Engineer: The target is the Sm domain of mouse Gem-associated protein 7: RYLRSLLAMVGHPVSFTLHEGVHVTAQFGATDLDVANFYVSQLQTPIGVQAEALLRCSDIISYSFKL

The starting minibinder is: SNPPSSGFNLDDYPPDEQEEFLRVMLNEYAKMARRINARPLRINLEILRAMRKSIRKMERRYPKFIKILRKQYRRARRAVKEAIERIEAQ

A model of the two together, with the target as the first chain:
């Protein structure tokens, strides 16, 4: 279920597939209570690393994480 | 690997899942509020906007959890205001 997946991601590294085949990884922190934005840290992108970032949920195609 | 949904509604989930989600997110918001000074101002402002939006949207449905979020919001807002005042005093 989607909600349980969100809860399992908290505090863990998560890989996101964004549009245009862009792949990023970050430590998942929190989401809005209406799940519009993801607040992440150590966002690793092809062009660099951002210590803190906000990802729009609508920009995310899929995600995966290790247990 | 389900994609995130723009149509998310917490009310669609069982009450025990709703309570767990709210509790976990409140804890994460508390952690974010403690790190206000470690983030760029624009990110802190986005966090405050999201907290205020959540308070206004959810206060009738989840009064216990929103009471806690409101305290976190006031604390975070005070810290951001103090940071702005320090910048303007330069």
């Amino acid at each position: 279920r989607y909600l349980r997946s969100l809860l399992a991601m908290v505090g863990h590294p998560v890989s996101f597939t964004l549009h245009e085949g862009v792949h990023v990884t970050a430590q998942f922190g929190a989401t809005d209570l209406d799940v519009a934005n993801f607040y992440v840290s150590q966002l690793q992108t092809p062009i660099g690393v951002q210590a803190e970032a906000l990802l729009r949920c609508s920009d995310i195609i899929s995600y995966s994480f290790k247990l | 690997s389900n994609p995130p949904s723009s149509g998310f509604n917490l009310d669609d989930y069982p009450p025990d899942e709703q309570e767990e989600f709210l509790r976990v997110m409140l804890n994460e918001y508390a952690k974010m509020a403690r790190r206000i000074n470690a983030r760029p101002l624009r990110i802190n402002l986005e966090i405050l906007r999201a907290m205020r939006k959540s308070i206004r949207k959810m206060e009738r449905r989840y009064p216990k959890f929103i009471k806690i979020l409101r305290k976190q919001y006031r604390r975070a807002r005070r810290a951001v205001k103090e940071a702005i005042e320090r910048i303007e005093a330069q």

Analyst: All structures and binding effects here are computed predictions, not measurements.

Engineer: The first variant makes binder mutations D16→E and I43→R. D16 grazes target R4, while I43, in helix 2, has no lasting contact. Is it predicted to bind less well than the start?

Analyst: No, much better binding is predicted, and this becomes the working design. E16 has no steady partner, but R43 forms a salt bridge with target D32 and a hydrogen bond to target Y39. Those polar contacts plausibly help, though neither mutation is tested alone.

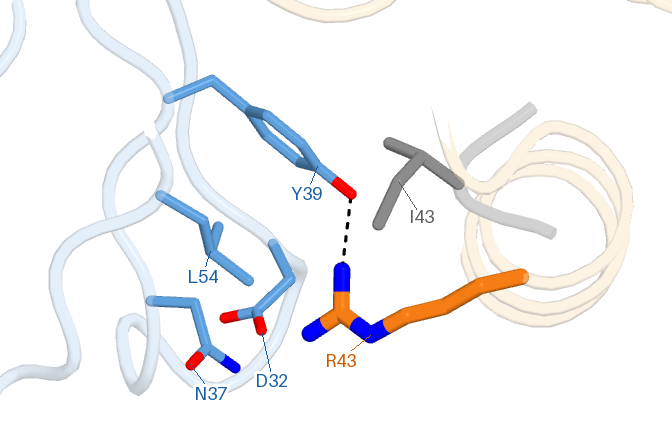
I43→R near target D32, N37, Y39 and L54, with the old binder overlaid on the new pose (old side chain gray, new orange, target blue). In every panel, a dashed line is a polar contact in that particular model; the text goes by what most predictions agree on, which may be fewer bonds.

Engineer: Binder Y13 rests on target L3, E17 pairs with target R4, and N44 hydrogen-bonds to target Y39. Do Y13→A, E17→D and N44→F compromise recognition?

Analyst: Yes, predicted recognition suffers badly. D17 keeps the salt bridge, but A13 and F44 only skim their partners. Lost packing and the missing hydrogen bond may both contribute.

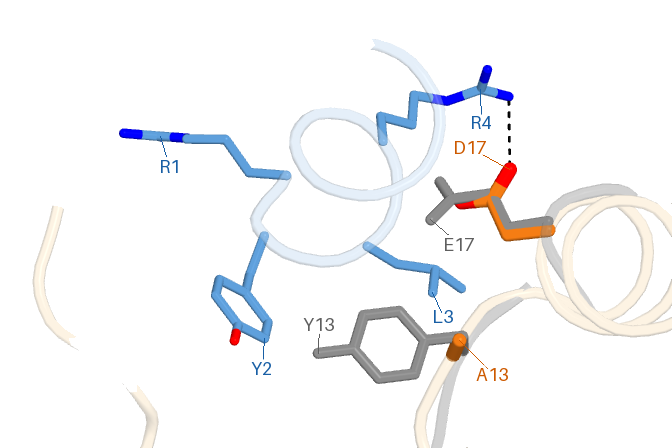
E17→D and Y13→A beside target R1, Y2, L3 and R4.

Engineer: In binder helix 1, M32 lies against target Y39. Does M32→D reduce predicted binding?

Analyst: Yes, predicted binding falls sharply. Binder D32 makes no stable contact, and binder Y29 also leaves target Y39. A short, charged side chain probably cannot cover that aromatic ring as methionine does.

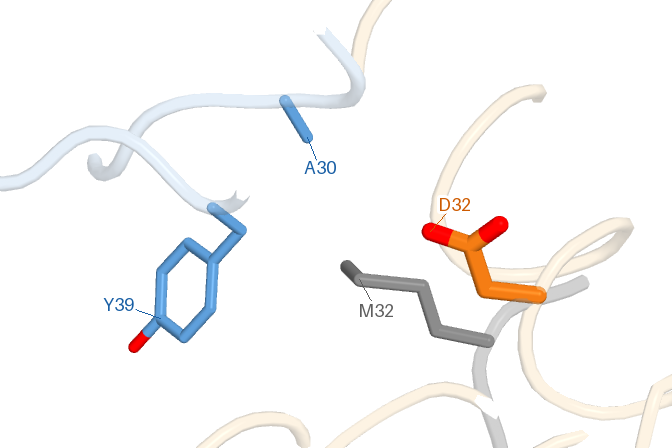
M32→D with target A30 and Y39.

Engineer: Binder E28 touches target V10 and G29, while binder M51 brushes target T31, D32 and L33. With E28→V and M51→H, would the binder be expected to hold on more firmly?

Analyst: No, far less firmly in the prediction, which finds no reliable pose. Without one, the contacts cannot explain the loss.

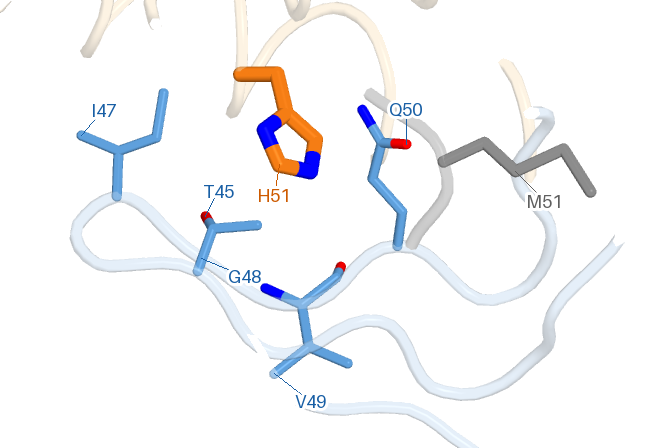
M51→H near target T45, I47, G48, V49 and Q50, with the old binder overlaid on the new pose.

Engineer: In the binder's opening loop, P3 contacts target C57, I60, I61 and S62, and P4 contacts target Y2, V35 and C57. Are P3→S and P4→L favourable or unfavourable?

Analyst: Neither; the pair is predicted to be neutral and is not kept. S3 disengages, while L4 reaches target Y2, F38, C57, I60 and Y63, with a backbone hydrogen bond to Y2. Gains and losses may cancel.

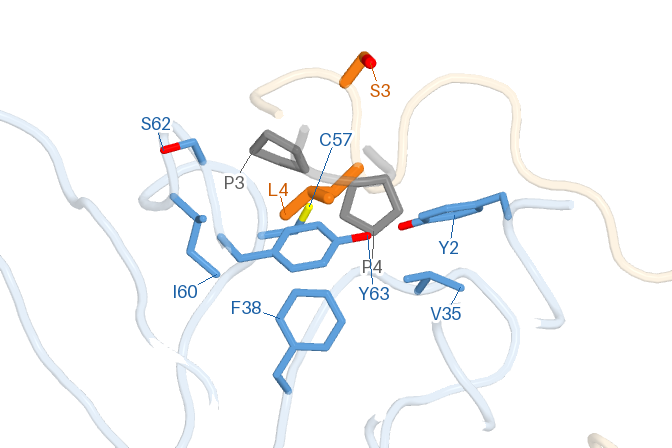
P4→L and P3→S among target Y2, V35, F38, C57, I60, S62 and Y63.

Engineer: Binder N2 only grazes target Y2, I61 and Y63. Is the N2→M variant expected to bind less well?

Analyst: Yes, predicted binding is much weaker. M2 lies against target Y2 and Y63 and takes over binder S1's backbone hydrogen bond to Y63. The loop seems to trade contacts, which does not explain so large a drop.

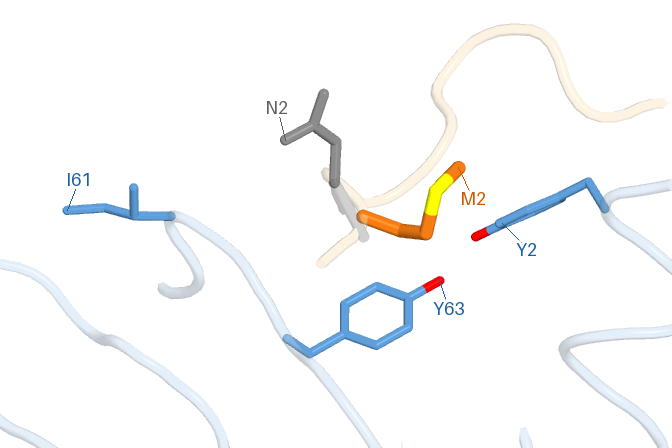
N2→M beside target Y2, I61 and Y63.

Engineer: Binder E28 sits on target V10 and G29, R35 pairs with target E52, and R39 brushes target Y39. Do E28→L, R35→Y and R39→W compromise recognition?

Analyst: Yes, modelled recognition worsens. L28 touches target V10 and A30, but neither new aromatic finds a steady partner. Losing the salt bridge may matter, as may helix 1's reduced packing on target L7 and V10.

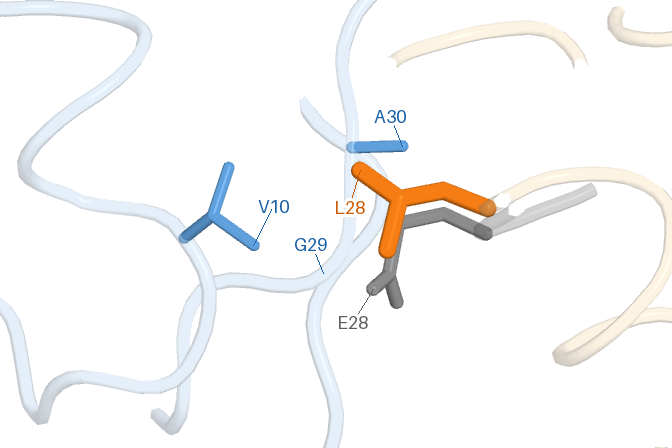
E28→L with target V10, G29 and A30.

Engineer: Binder P3 still lies against target C57 and I60 through S62. Does P3→E reduce modelled binding?

Analyst: Yes, it reduces predicted binding. E3 merely skims target Y2, I61 and Y63, and neighbouring loop contacts rearrange. In this pose, glutamate apparently cannot replace proline's packing.

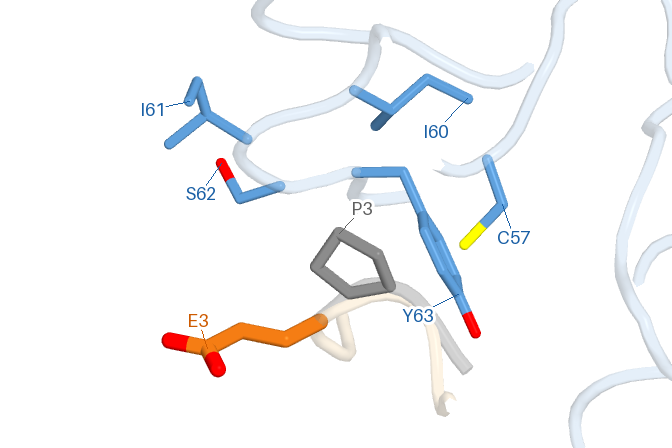
P3→E near target C57, I60, I61, S62 and Y63.

Engineer: E82, in binder helix 3, has no regular contact with the target. Would E82→R be expected to give a firmer hold?

Analyst: Yes, a slightly firmer one is predicted, and this becomes the working design. R82 also stays off the target. Binder M51 gains contact with target D32 and binder P3 loses target I60, but neither clearly explains the small gain.

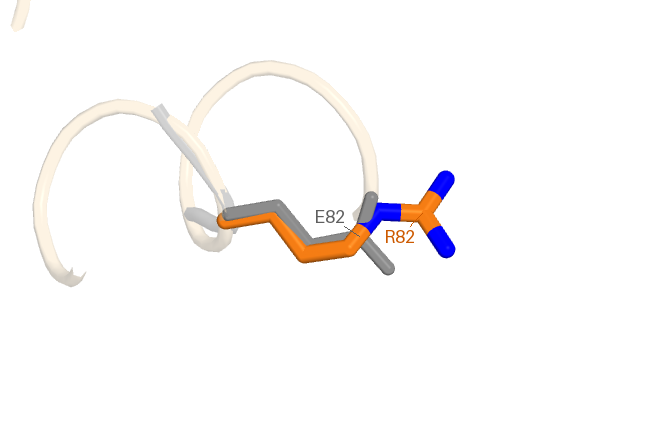
E82→R, with no target residue close enough to draw.

Engineer: Binder F8 nestles among target Y2, L3, D34 and V35; M25 covers target A30 and T31; M51 touches target D32. Are F8→G, M25→F and M51→S favourable or unfavourable?

Analyst: Strongly unfavourable by prediction, with no dependable bound arrangement. Glycine and serine remove hydrophobic surface, and phenylalanine might crowd its site, but their effects cannot be separated.

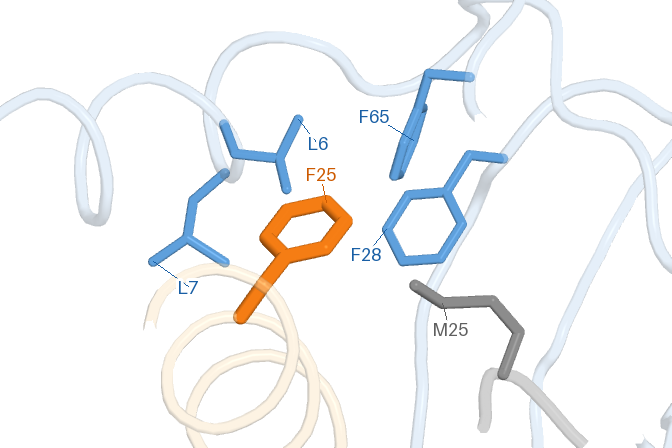
M25→F near target L6, L7, F28 and F65, with the old binder overlaid on the new pose.

Engineer: Binder P3 now touches target I61, F8 occupies that same patch, and Y13 rests on target L3. With P3→E, F8→P and Y13→L, is the variant expected to bind less well?

Analyst: No, better binding is predicted, and all three enter the working design. E3 has no steady contact, P8 retains target Y2, L3 and V35, and L13 grazes target L3 and R4. The pose shifts, bringing binder L10, M32 and I36 onto target L3, V40 and E52, respectively. That new seating may explain the gain, and why P3→E is now tolerated.

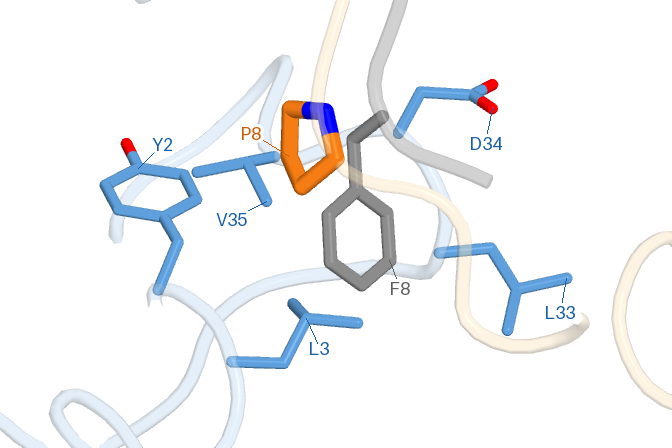
F8→P among target Y2, L3, L33, D34 and V35.

Engineer: Binder E17 forms a salt bridge with target R4. Does E17→D alone compromise recognition?

Analyst: Yes, severely in the prediction, and no trustworthy pose emerges. Aspartate keeps the charge but is one carbon shorter. Reach may matter in the shifted pose, although D17 does make that bridge in the earlier variant, so the explanation is uncertain.

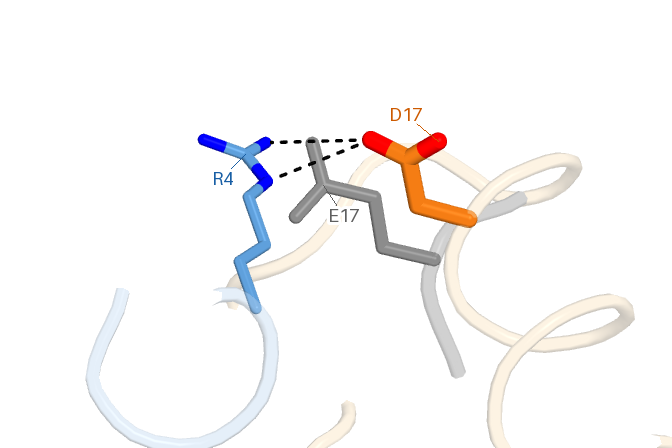
E17→D beside target R4.

Engineer: Binder S5 has no lasting contact, while A50 touches target Y39 and shares a backbone hydrogen bond with it. With S5→H and A50→E, is computed binding reduced?

Analyst: No, predicted binding holds, and the working design stays unchanged. H5 remains free. E50 keeps the backbone bond, hydrogen-bonds to target N37, touches target L54 and pairs with target R56. The cost of stripping water from these polar groups may offset the new contacts.

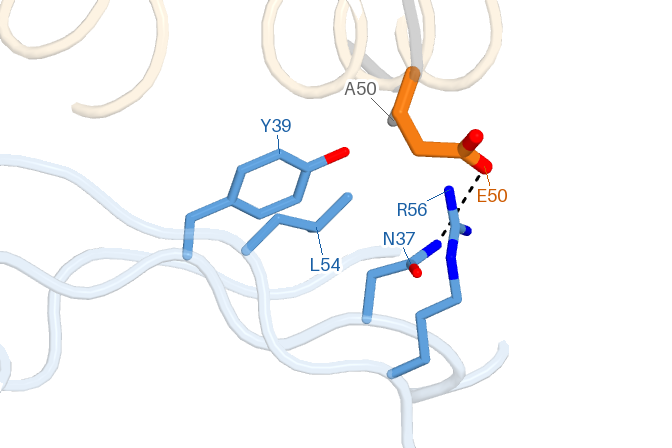
A50→E with target N37, Y39, L54 and R56.

Engineer: Binder Y29 lies on target A30 and Y39 and hydrogen-bonds to the target's T31 backbone. Binder L41 has no steady partner, and Y62 touches target L33. Would Y29→R, L41→S and Y62→F tighten the modelled hold?

Analyst: No, a far looser hold is predicted. R29 keeps the hydrogen bond and adds a salt bridge to target D32, binder S41 stays free, and F62 retains target L33. Losing Y29's ring packing is a plausible cause, though it is not isolated.

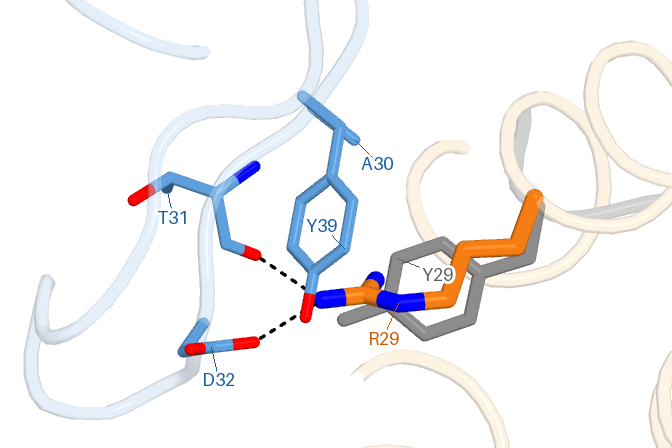
Y29→R near target A30, T31, D32 and Y39.

Engineer: Binder R35 pairs with target E52, and R43 now hydrogen-bonds to target Q50. Are R35→Y and R43→H favourable or unfavourable?

Analyst: Neither; computed binding is about the same, and they are not kept. Y35 only brushes target E52 and H43 disengages, while binder E46, A50 and K57 gain packing on target R56, L54 and L33, respectively. Those contacts may compensate.

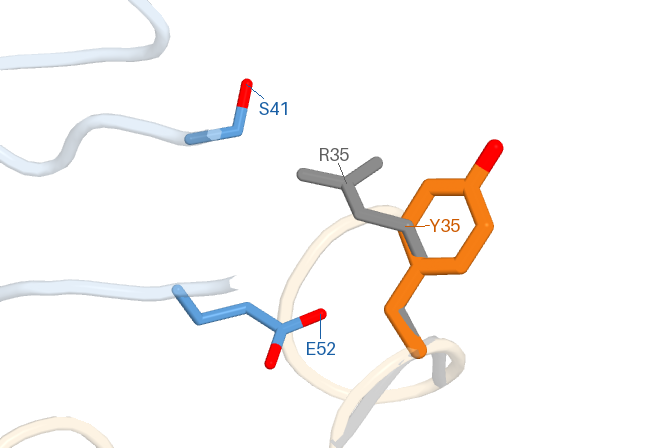
R35→Y beside target S41 and E52.

Engineer: Which design is best overall?

Analyst: The one carrying P3→E, F8→P, Y13→L, D16→E, I43→R and E82→R, with a confidently modelled interface and far better predicted binding than the start: SNEPSSGPNLDDLPPEEQEEFLRVMLNEYAKMARRINARPLRRNLEILRAMRKSIRKMERRYPKFIKILRKQYRRARRAVKRAIERIEAQ

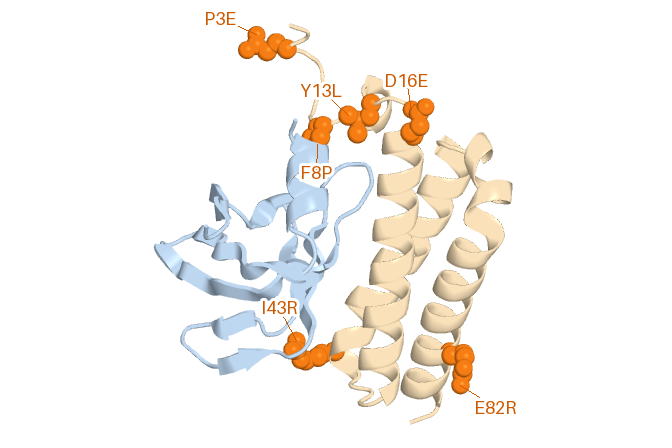
The final complex, target pale blue and binder pale orange, with side chains that differ from the start as orange spheres.

Engineer: What does this target want from a binder?

Analyst: The predictions favour a hydrophobic face on binder helix 1: F21, V24 and M25 over target L3, L7, V10, A30 and T31, then aromatic Y29 and long, nonpolar M32 against target Y39. Binder I47, A50 and M51 also surround that tyrosine, while binder M58 and Y62 cover target L33. Around this core, the predictions favour glutamate at binder position 17 facing target R4, and the best design pairs binder K57 and R61 with target D34. The binder's arginines at 35 and 43 look replaceable in the final pose.

The predictions also favour keeping a nonpolar ring, proline or phenylalanine, at binder position 8. They argue against aspartate at binder positions 17 and 32 and methionine at 2, and an extra salt bridge does not necessarily improve predicted binding.